Client: The target is the bacterial glutamate mutase sigma subunit.

Target sequence: MSSKGTLVLGVIGADIHNIGITILASALRASGFNVVSLGILVSQEEFVKAAIETAADAILVSSLCGHGELDCPGLREKCTEAGIGNILLYVGGNVVVGKQDWEPVAGKFAAMGYDRAYPPGATPQRVIEDLTADLSARVEARA

Starting antibody Fv: VH: QVQLQESGPGLVKPSQTLSLTCSFSGFSAKSSLLGWGWIRQPSGKGLEWLAYIWRKGDIEYNPSLKSRLTISKDTSKNQVSLKITSVTAADTAVYFCARVYRRYFTYWGQGTLVTVSS VL: DIQMTQSTSSLSASVGDRVTITCRASQRIYALLAWYQQKPGKAVKLLIYYTNTLQSGVPSRFSGSGSGTDYTLTISSLQQEDFATYFCQQFYSTAVTFGQGTKLEIK

A model of the two together, with the target as the first chain:
Amino acid sequence: MSSKGTLVLGVIGADIHNIGITILASALRASGFNVVSLGILVSQEEFVKAAIETAADAILVSSLCGHGELDCPGLREKCTEAGIGNILLYVGGNVVVGKQDWEPVAGKFAAMGYDRAYPPGATPQRVIEDLTADLSARVEARA
Amino acid sequence: QVQLQESGPGLVKPSQTLSLTCSFSGFSAKSSLLGWGWIRQPSGKGLEWLAYIWRKGDIEYNPSLKSRLTISKDTSKNQVSLKITSVTAADTAVYFCARVYRRYFTYWGQGTLVTVSS
Amino acid sequence: DIQMTQSTSSLSASVGDRVTITCRASQRIYALLAWYQQKPGKAVKLLIYYTNTLQSGVPSRFSGSGSGTDYTLTISSLQQEDFATYFCQQFYSTAVTFGQGTKLEIK
Repeated sequence: MSSKGTLVLGVIGADIHNIGITILASALRASGFNVVSLGILVSQEEFVKAAIETAADAILVSSLCGHGELDCPGLREKCTEAGIGNILLYVGGNVVVGKQDWEPVAGKFAAMGYDRAYPPGATPQRVIEDLTADLSARVEARA
Repeated sequence: QVQLQESGPGLVKPSQTLSLTCSFSGFSAKSSLLGWGWIRQPSGKGLEWLAYIWRKGDIEYNPSLKSRLTISKDTSKNQVSLKITSVTAADTAVYFCARVYRRYFTYWGQGTLVTVSS
Repeated sequence: DIQMTQSTSSLSASVGDRVTITCRASQRIYALLAWYQQKPGKAVKLLIYYTNTLQSGVPSRFSGSGSGTDYTLTISSLQQEDFATYFCQQFYSTAVTFGQGTKLEIK
């Protein structure tokens, strides 16, 4: 049985919270993905380097302390500069401080070049479903 | 093999509604990042995006034409349709349908010429 | 609206030449740029997306580069089948826009 794909997963910036990323990694592996977890305190350059070294299909960024708007911009452009500009980029966790309407928040991350942004409390099953669909769409788009 | 084919009236009189249909096959992927789009090219001119319709049903129109455009899809027939109301000579163009992924156009039909003339 | 400008509308070249086509955006588009090839009587063909990623089946003589507002398509050694019109397209904004096109002609 072949892997469904290779994923790079980590907590961006100065964030040290790792419980949610560990749960997500476990669920993704149980679903058949090859997960390369970078842990916490991950820079954008580290995400890109790991994605190249592992030939990753997606980068899943977690931001747990509400600093997502400060930490997340620029990753798409870095991926393009490194020759992996087509990679899927997802972001989730507590990406903003406080309670906010989700649709404007999702719009900000879309403008940064993330393919999907998840509100707090999004389930690993939702991420698995989206990855499966998006990887299939990427195969069709290249065919 | 993926395919897209536009069908249109060829000739439309000013002030009438231009109706276009795109028939497609060979597309099986399911993602909300996928959709269908219409693009046009007036003679000797560049490309102008008209509309998107996404797999989930969300619709986006070119703001400059929004009041005259209607896009719809019929998934049971593998078709996407575009209507343009109150046409003028400025709407004379080759009309393309295309598969959309993340807002770029992965596969295009060959286009259909529509002339608006009395 | 983000304006995409291809300053050269027509370019003459010979088989074997290295050809560069430029595209400038009116604001930063964060490398969210695609290139298309159009030949008369044929469907438009996606060549490059995300600035420098080649679509499947596109020959390696095609390459893309750029950042910020300035982007290029390069054909390293022009072939007979490469005479066509080339368009850039930004897909950063919800309202996507195309350059005016650059027609590549023999000689």

Consultant: All structures and effects on binding discussed here come from computer predictions, not measurements.

Client: Numbering each chain sequentially, what does light p.Ala31Thr do?

Consultant: It is predicted to be beneficial, and this mutant becomes the incumbent, the design on which further substitutions are made. In CDR-L1, alanine rests against target Thr80. Threonine keeps that contact, adds a hydrogen bond to it and reaches target Glu77. A small hydroxyl side chain seems to suit this polar helix face.

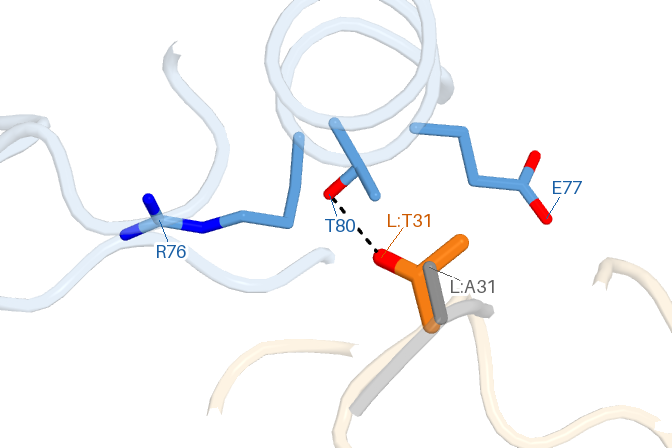
Light p.Ala31Thr beside target Arg76, Glu77 and Thr80, with the old side chain gray, the new one orange and target residues blue. Only one of the repeated predictions is pictured each time, with dashes for its possible hydrogen bonds; a bond that most other predictions lack is treated as absent in the text.

Client: And light p.Thr31Glu at the same position?

Consultant: That is predicted to be strongly deleterious, so threonine stays. Glutamate loses the hydrogen bond and only grazes target Thr80 and Glu81, while light Tyr49, Asn52 and Ser56 also lose contacts. Its charge may be repelled by target Glu77 and Glu81.

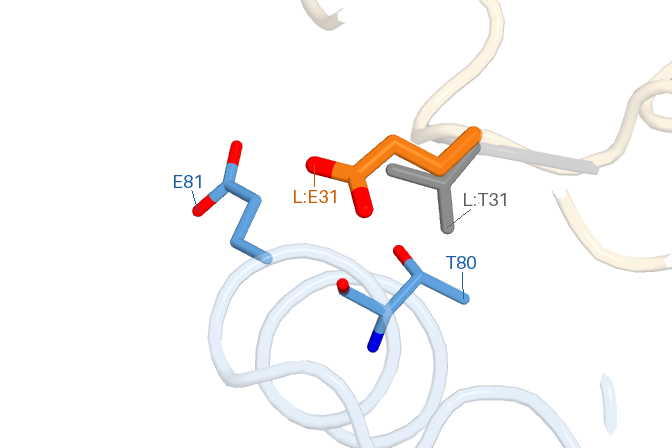
Light p.Thr31Glu near target Thr80 and Glu81, with the old binder overlaid on the new pose.

Client: How does heavy p.Ser32Val fare?

Consultant: The prediction is deleterious. This CDR-H1 serine hydrogen-bonds to target Arg116. Valine has no hydroxyl and hardly reaches the arginine, which probably contributes to the cost. Light Leu32 also loses contact with target Arg76.

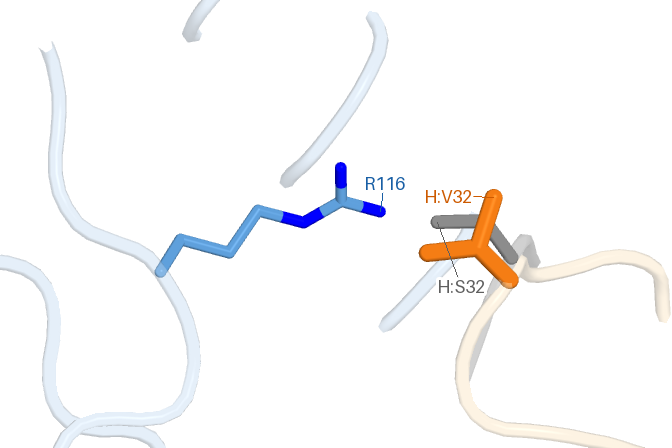
Heavy p.Ser32Val beside target Arg116.

Client: What about heavy p.Tyr107Trp/light p.Thr51Gln?

Consultant: The pair is predicted to be neutral, and the incumbent stands. In CDR-H3, tryptophan gives up tyrosine's hydrogen bond to the backbone of target Ala143. In CDR-L2, glutamine settles against target Thr80, which threonine only brushes. A loss and a gain may cancel, or both may matter little.

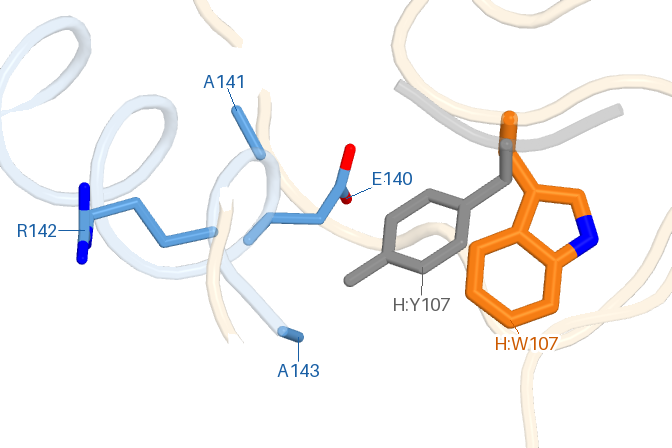
Heavy p.Tyr107Trp beside target Glu140, Ala141, Arg142 and Ala143.

Client: What happens with heavy p.Ser32Tyr?

Consultant: It is predicted to be deleterious. Tyrosine has a hydroxyl, but presumably holds it too far out to reproduce serine's bond to target Arg116. Heavy Ser28 and Ala29 gain contacts with target Glu140 and Ser136, respectively, while light Ser56 loses its bond to the backbone of target Arg142.

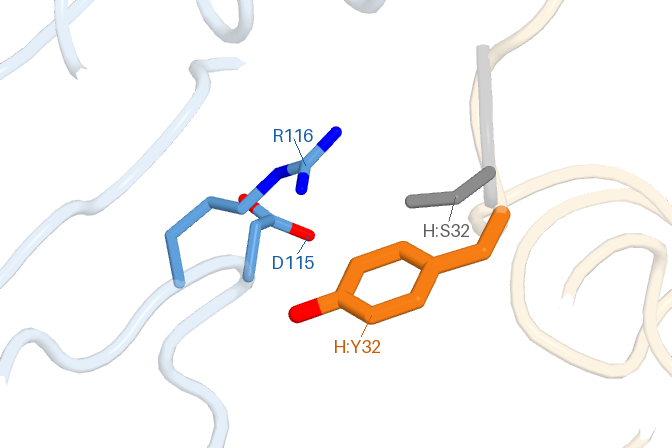
Heavy p.Ser32Tyr near target Asp115 and Arg116.

Client: And its neighbour, heavy p.Ser31Lys?

Consultant: A strongly deleterious effect is predicted. Serine lies against target Ala133 and Asp134 and hydrogen-bonds to the aspartate. Lysine might seem a good partner for that acid, but may be too long for so close an approach. The mutant cannot be placed reliably, so its contacts are unknown.

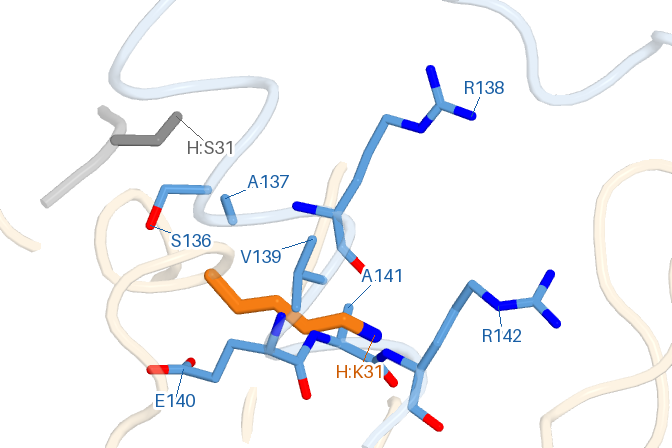
Heavy p.Ser31Lys overlaid on the earlier pose, with target Ser136 through Arg142.

Client: What does light p.Leu32Arg do?

Consultant: It is predicted to be beneficial and joins the incumbent. Leucine in CDR-L1 leans on target Arg76, whereas arginine hydrogen-bonds to the backbone of target Ala111 and Met112. Carbonyls at a helix end are often free to accept such bonds, which plausibly favors a long donor.

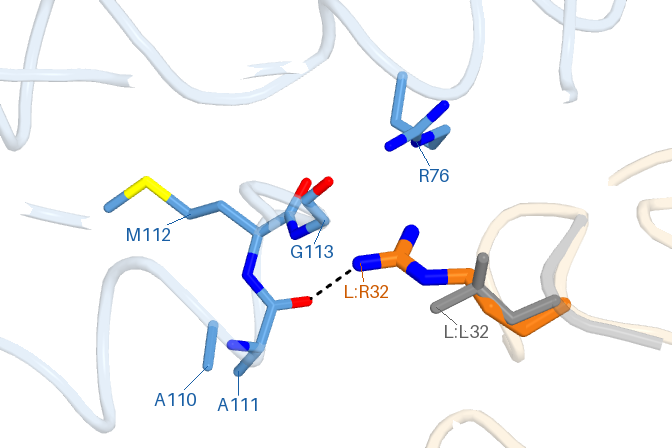
Light p.Leu32Arg among target Arg76, Ala110, Ala111, Met112 and Gly113.

Client: How about light p.Thr51Ala?

Consultant: This mutant is predicted to be deleterious. Threonine only skims target Thr80, and alanine makes no consistent contact with the target. So small a difference does not readily explain the result.

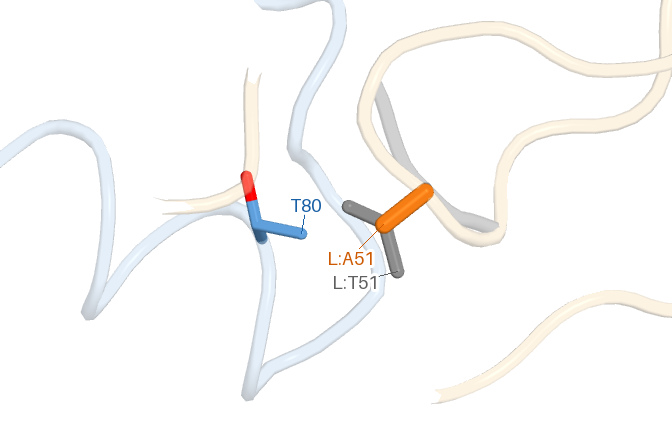
Light p.Thr51Ala near target Thr80.

Client: What is the outcome for heavy p.Thr106Val/light p.Thr53Ser?

Consultant: Together they are predicted to be beneficial, and both pass into the incumbent. Valine in CDR-H3 sits against target Ala141 as threonine does, and light position 53 stays at the fringe of target Gly85 and Asn86. A nonpolar valine may better match the alanine's methyl group, but the contacts are unchanged and neither substitution can be credited alone.

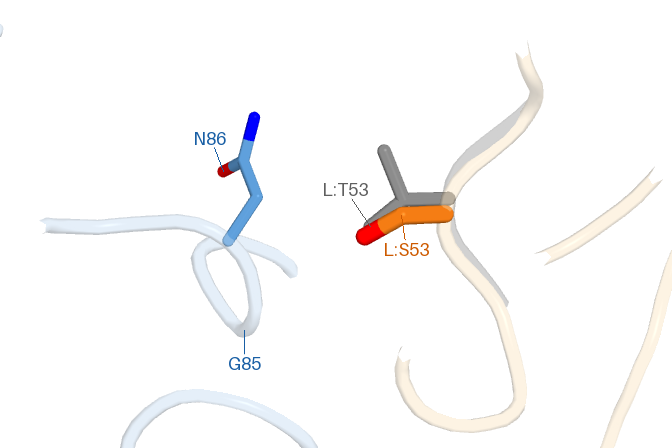
Light p.Thr53Ser beside target Gly85 and Asn86.

Client: And heavy p.Ala29Ser/light p.Arg32Met?

Consultant: That combination is predicted to be deleterious. Heavy Ser29 preserves alanine's contacts with target Ala137 and Glu140. In the current incumbent, light Arg32 touches target Arg76 and forms a salt bridge with target Glu77, besides its backbone bonds. Methionine trades all of this for contact with target Gly113, although light Arg28 picks up a bridge to the glutamate. Losing light Arg32 is the likelier cause, but it is not isolated.

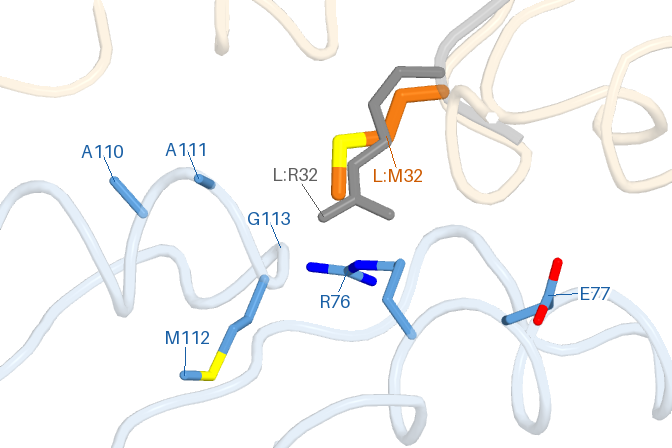
Light p.Arg32Met with target Arg76, Glu77 and Ala110 through Gly113.

Client: What about heavy p.Tyr101Gly?

Consultant: The prediction is strongly deleterious. This CDR-H3 ring lies across target Ala137, Arg138 and Ala141, and no dependable pose emerges without it. Glycine probably leaves that helix surface uncovered and may also loosen the loop.

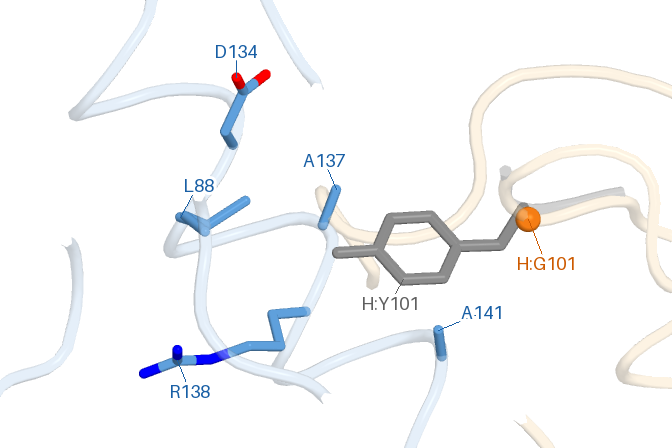
Heavy p.Tyr101Gly overlaid on the earlier pose, with target Leu88, Asp134, Ala137, Arg138 and Ala141.

Client: How does heavy p.Tyr101Val/light p.Tyr50Asp compare with the incumbent?

Consultant: It is predicted to be strongly deleterious, and its placement is uncertain. Two rings disappear: heavy Tyr101 from that same helix, and light Tyr50 from target Arg76 and Gly85. Valine and aspartate are probably too short to cover those surfaces, though their separate shares are unknown.

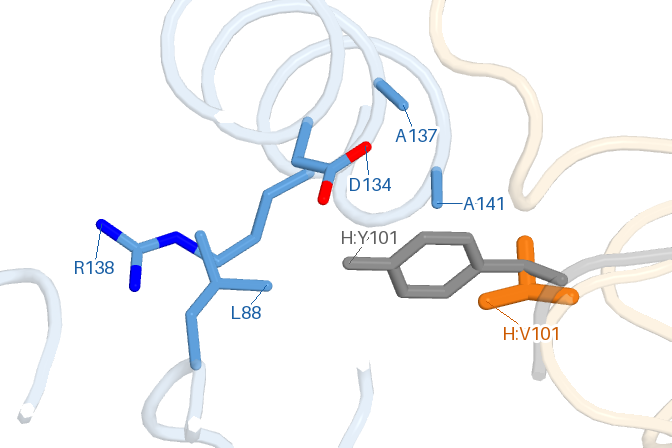
Heavy p.Tyr101Val overlaid on the earlier pose, with target Leu88, Asp134, Ala137, Arg138 and Ala141.

Client: What does light p.Ser53Gln do?

Consultant: It is predicted to be neutral, so serine remains. Where serine scarcely meets the target loop, glutamine rests on target Gly85 and hydrogen-bonds to the backbone of target Gly83. Heavy Tyr107 and light Tyr49 gain contacts too. These additions bring no clear advantage, perhaps because ordering a flexible side chain has a cost.

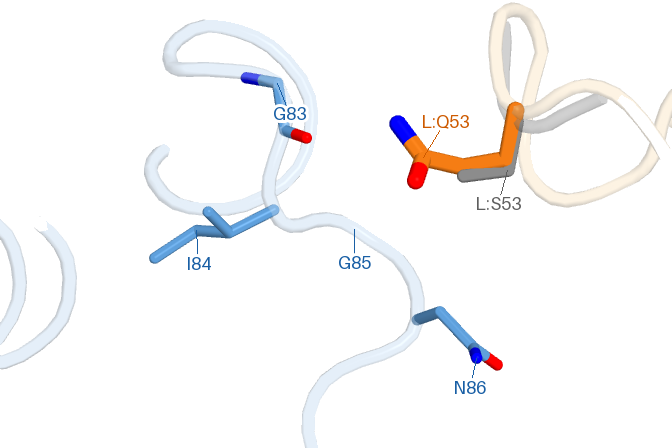
Light p.Ser53Gln beside target Gly83, Ile84, Gly85 and Asn86.

Client: And heavy p.Ser32Arg/light p.Tyr49Glu?

Consultant: A neutral effect is predicted, and neither is kept. Heavy Arg32 replaces the hydrogen bond to target Arg116 with packing that brings two positive charges together. Light Glu49, in the framework, keeps tyrosine's contact with target Asn86 and adds a hydrogen bond. Nearby light residues gain contacts, while heavy Tyr107 loses its packing against target Ala143. Gains on the light chain may offset a cost on the heavy.

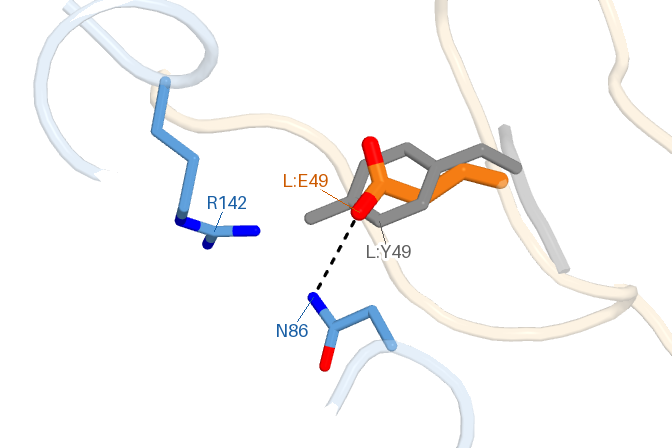
Light p.Tyr49Glu near target Asn86 and Arg142.

Client: What happens with light p.Tyr50Ser?

Consultant: It is predicted to be deleterious. The CDR-L2 tyrosine spans target Arg76 and Gly85, whereas serine makes only glancing contact with target Thr80 and Gly85. The ring's breadth appears to matter, since a hydroxyl on a short side chain does not replace it.

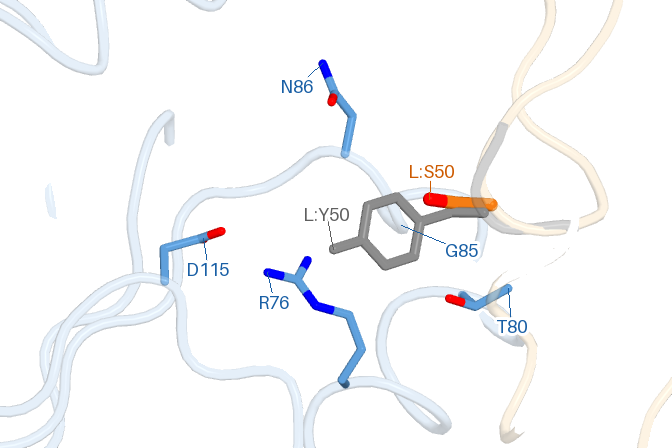
Light p.Tyr50Ser among target Arg76, Thr80, Gly85, Asn86 and Asp115.

Client: How about heavy p.Leu33Arg?

Consultant: This substitution is predicted to be strongly deleterious. Leucine in CDR-H1 nestles against target Asp115 and Asp134. Although those acids might seem to invite arginine, the mutant has no trustworthy pose. Fit may outweigh charge here, and heavy Arg102 already pairs with target Asp115.

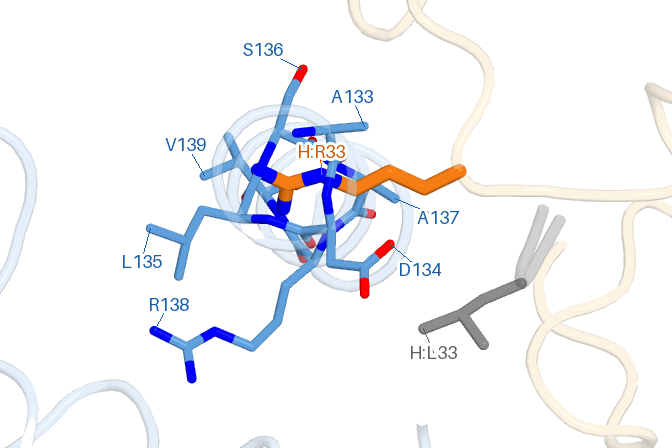
Heavy p.Leu33Arg overlaid on the earlier pose, with target Ala133 through Val139.

Client: And heavy p.Ser31Asn/heavy p.Leu33Ile?

Consultant: The pair is predicted to be strongly deleterious, leaving the incumbent in place. Isoleucine keeps leucine's contacts, but asparagine loses serine's hydrogen bond to target Asp134. Heavy Ala29, Ser32 and Tyr101 also lose contacts, though heavy Leu34 gains one with target Glu140. Even these conservative changes seem to disturb how the loop sits, and either could be responsible.

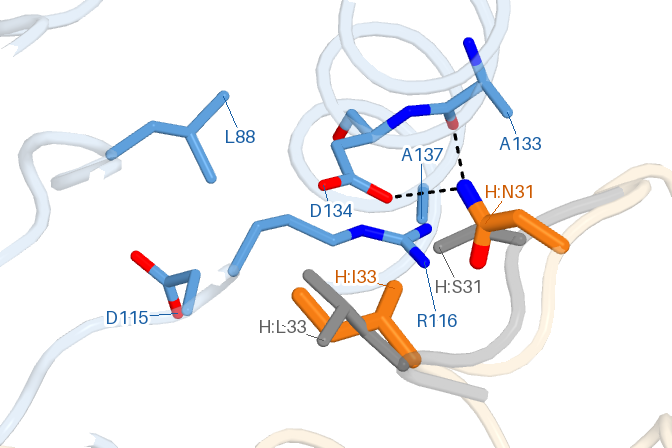
Heavy p.Ser31Asn/heavy p.Leu33Ile with target Leu88, Asp115, Arg116, Ala133, Asp134 and Ala137.

Client: Which design ranks highest overall?

Consultant: The one carrying heavy p.Thr106Val/light p.Ala31Thr/light p.Leu32Arg/light p.Thr53Ser. It is predicted to be strongly beneficial relative to the start, with a confidently modelled interface.

Its sequence: VH: QVQLQESGPGLVKPSQTLSLTCSFSGFSAKSSLLGWGWIRQPSGKGLEWLAYIWRKGDIEYNPSLKSRLTISKDTSKNQVSLKITSVTAADTAVYFCARVYRRYFVYWGQGTLVTVSS VL: DIQMTQSTSSLSASVGDRVTITCRASQRIYTRLAWYQQKPGKAVKLLIYYTNSLQSGVPSRFSGSGSGTDYTLTISSLQQEDFATYFCQQFYSTAVTFGQGTKLEIK

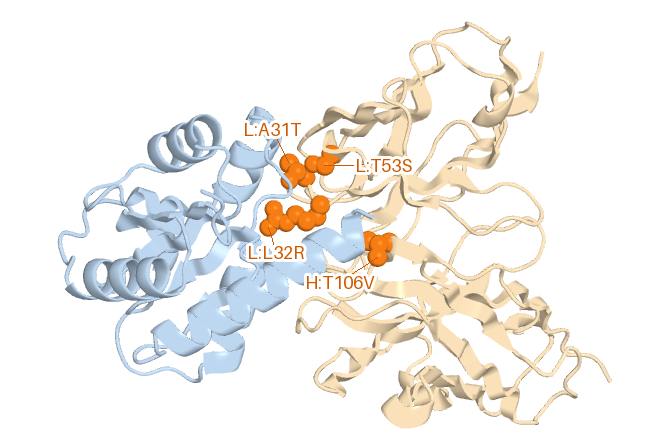
The whole final complex, with the target pale blue, the binder pale orange and side chains that differ from the start as orange spheres.

Client: What does this target want from a binder?

Consultant: Along the target helix from Ala133 to Arg142 and the neighbouring Asp115 and Arg116, the predictions favor a close heavy-chain fit: an aromatic ring at 101, leucine at 33 and small hydrogen-bonding serines at 31 and 32. Heavy Arg99 and Arg102 supply salt bridges to target Glu140 and Asp115, though no mutant tests them. Heavy Val106 is supported only together with light Ser53.

On the light chain, they favor threonine at 31 to bond with target Thr80, arginine at 32 to reach the backbone of target Ala111 and Met112, tyrosine at 50 and threonine over alanine at 51.

They disfavor shrinking heavy Tyr101 or light Tyr50, placing an acid at light 31 and, in most cases, enlarging heavy residues 31 to 33. Neither a nearby opposite charge nor an extra contact is enough by itself to improve predicted binding.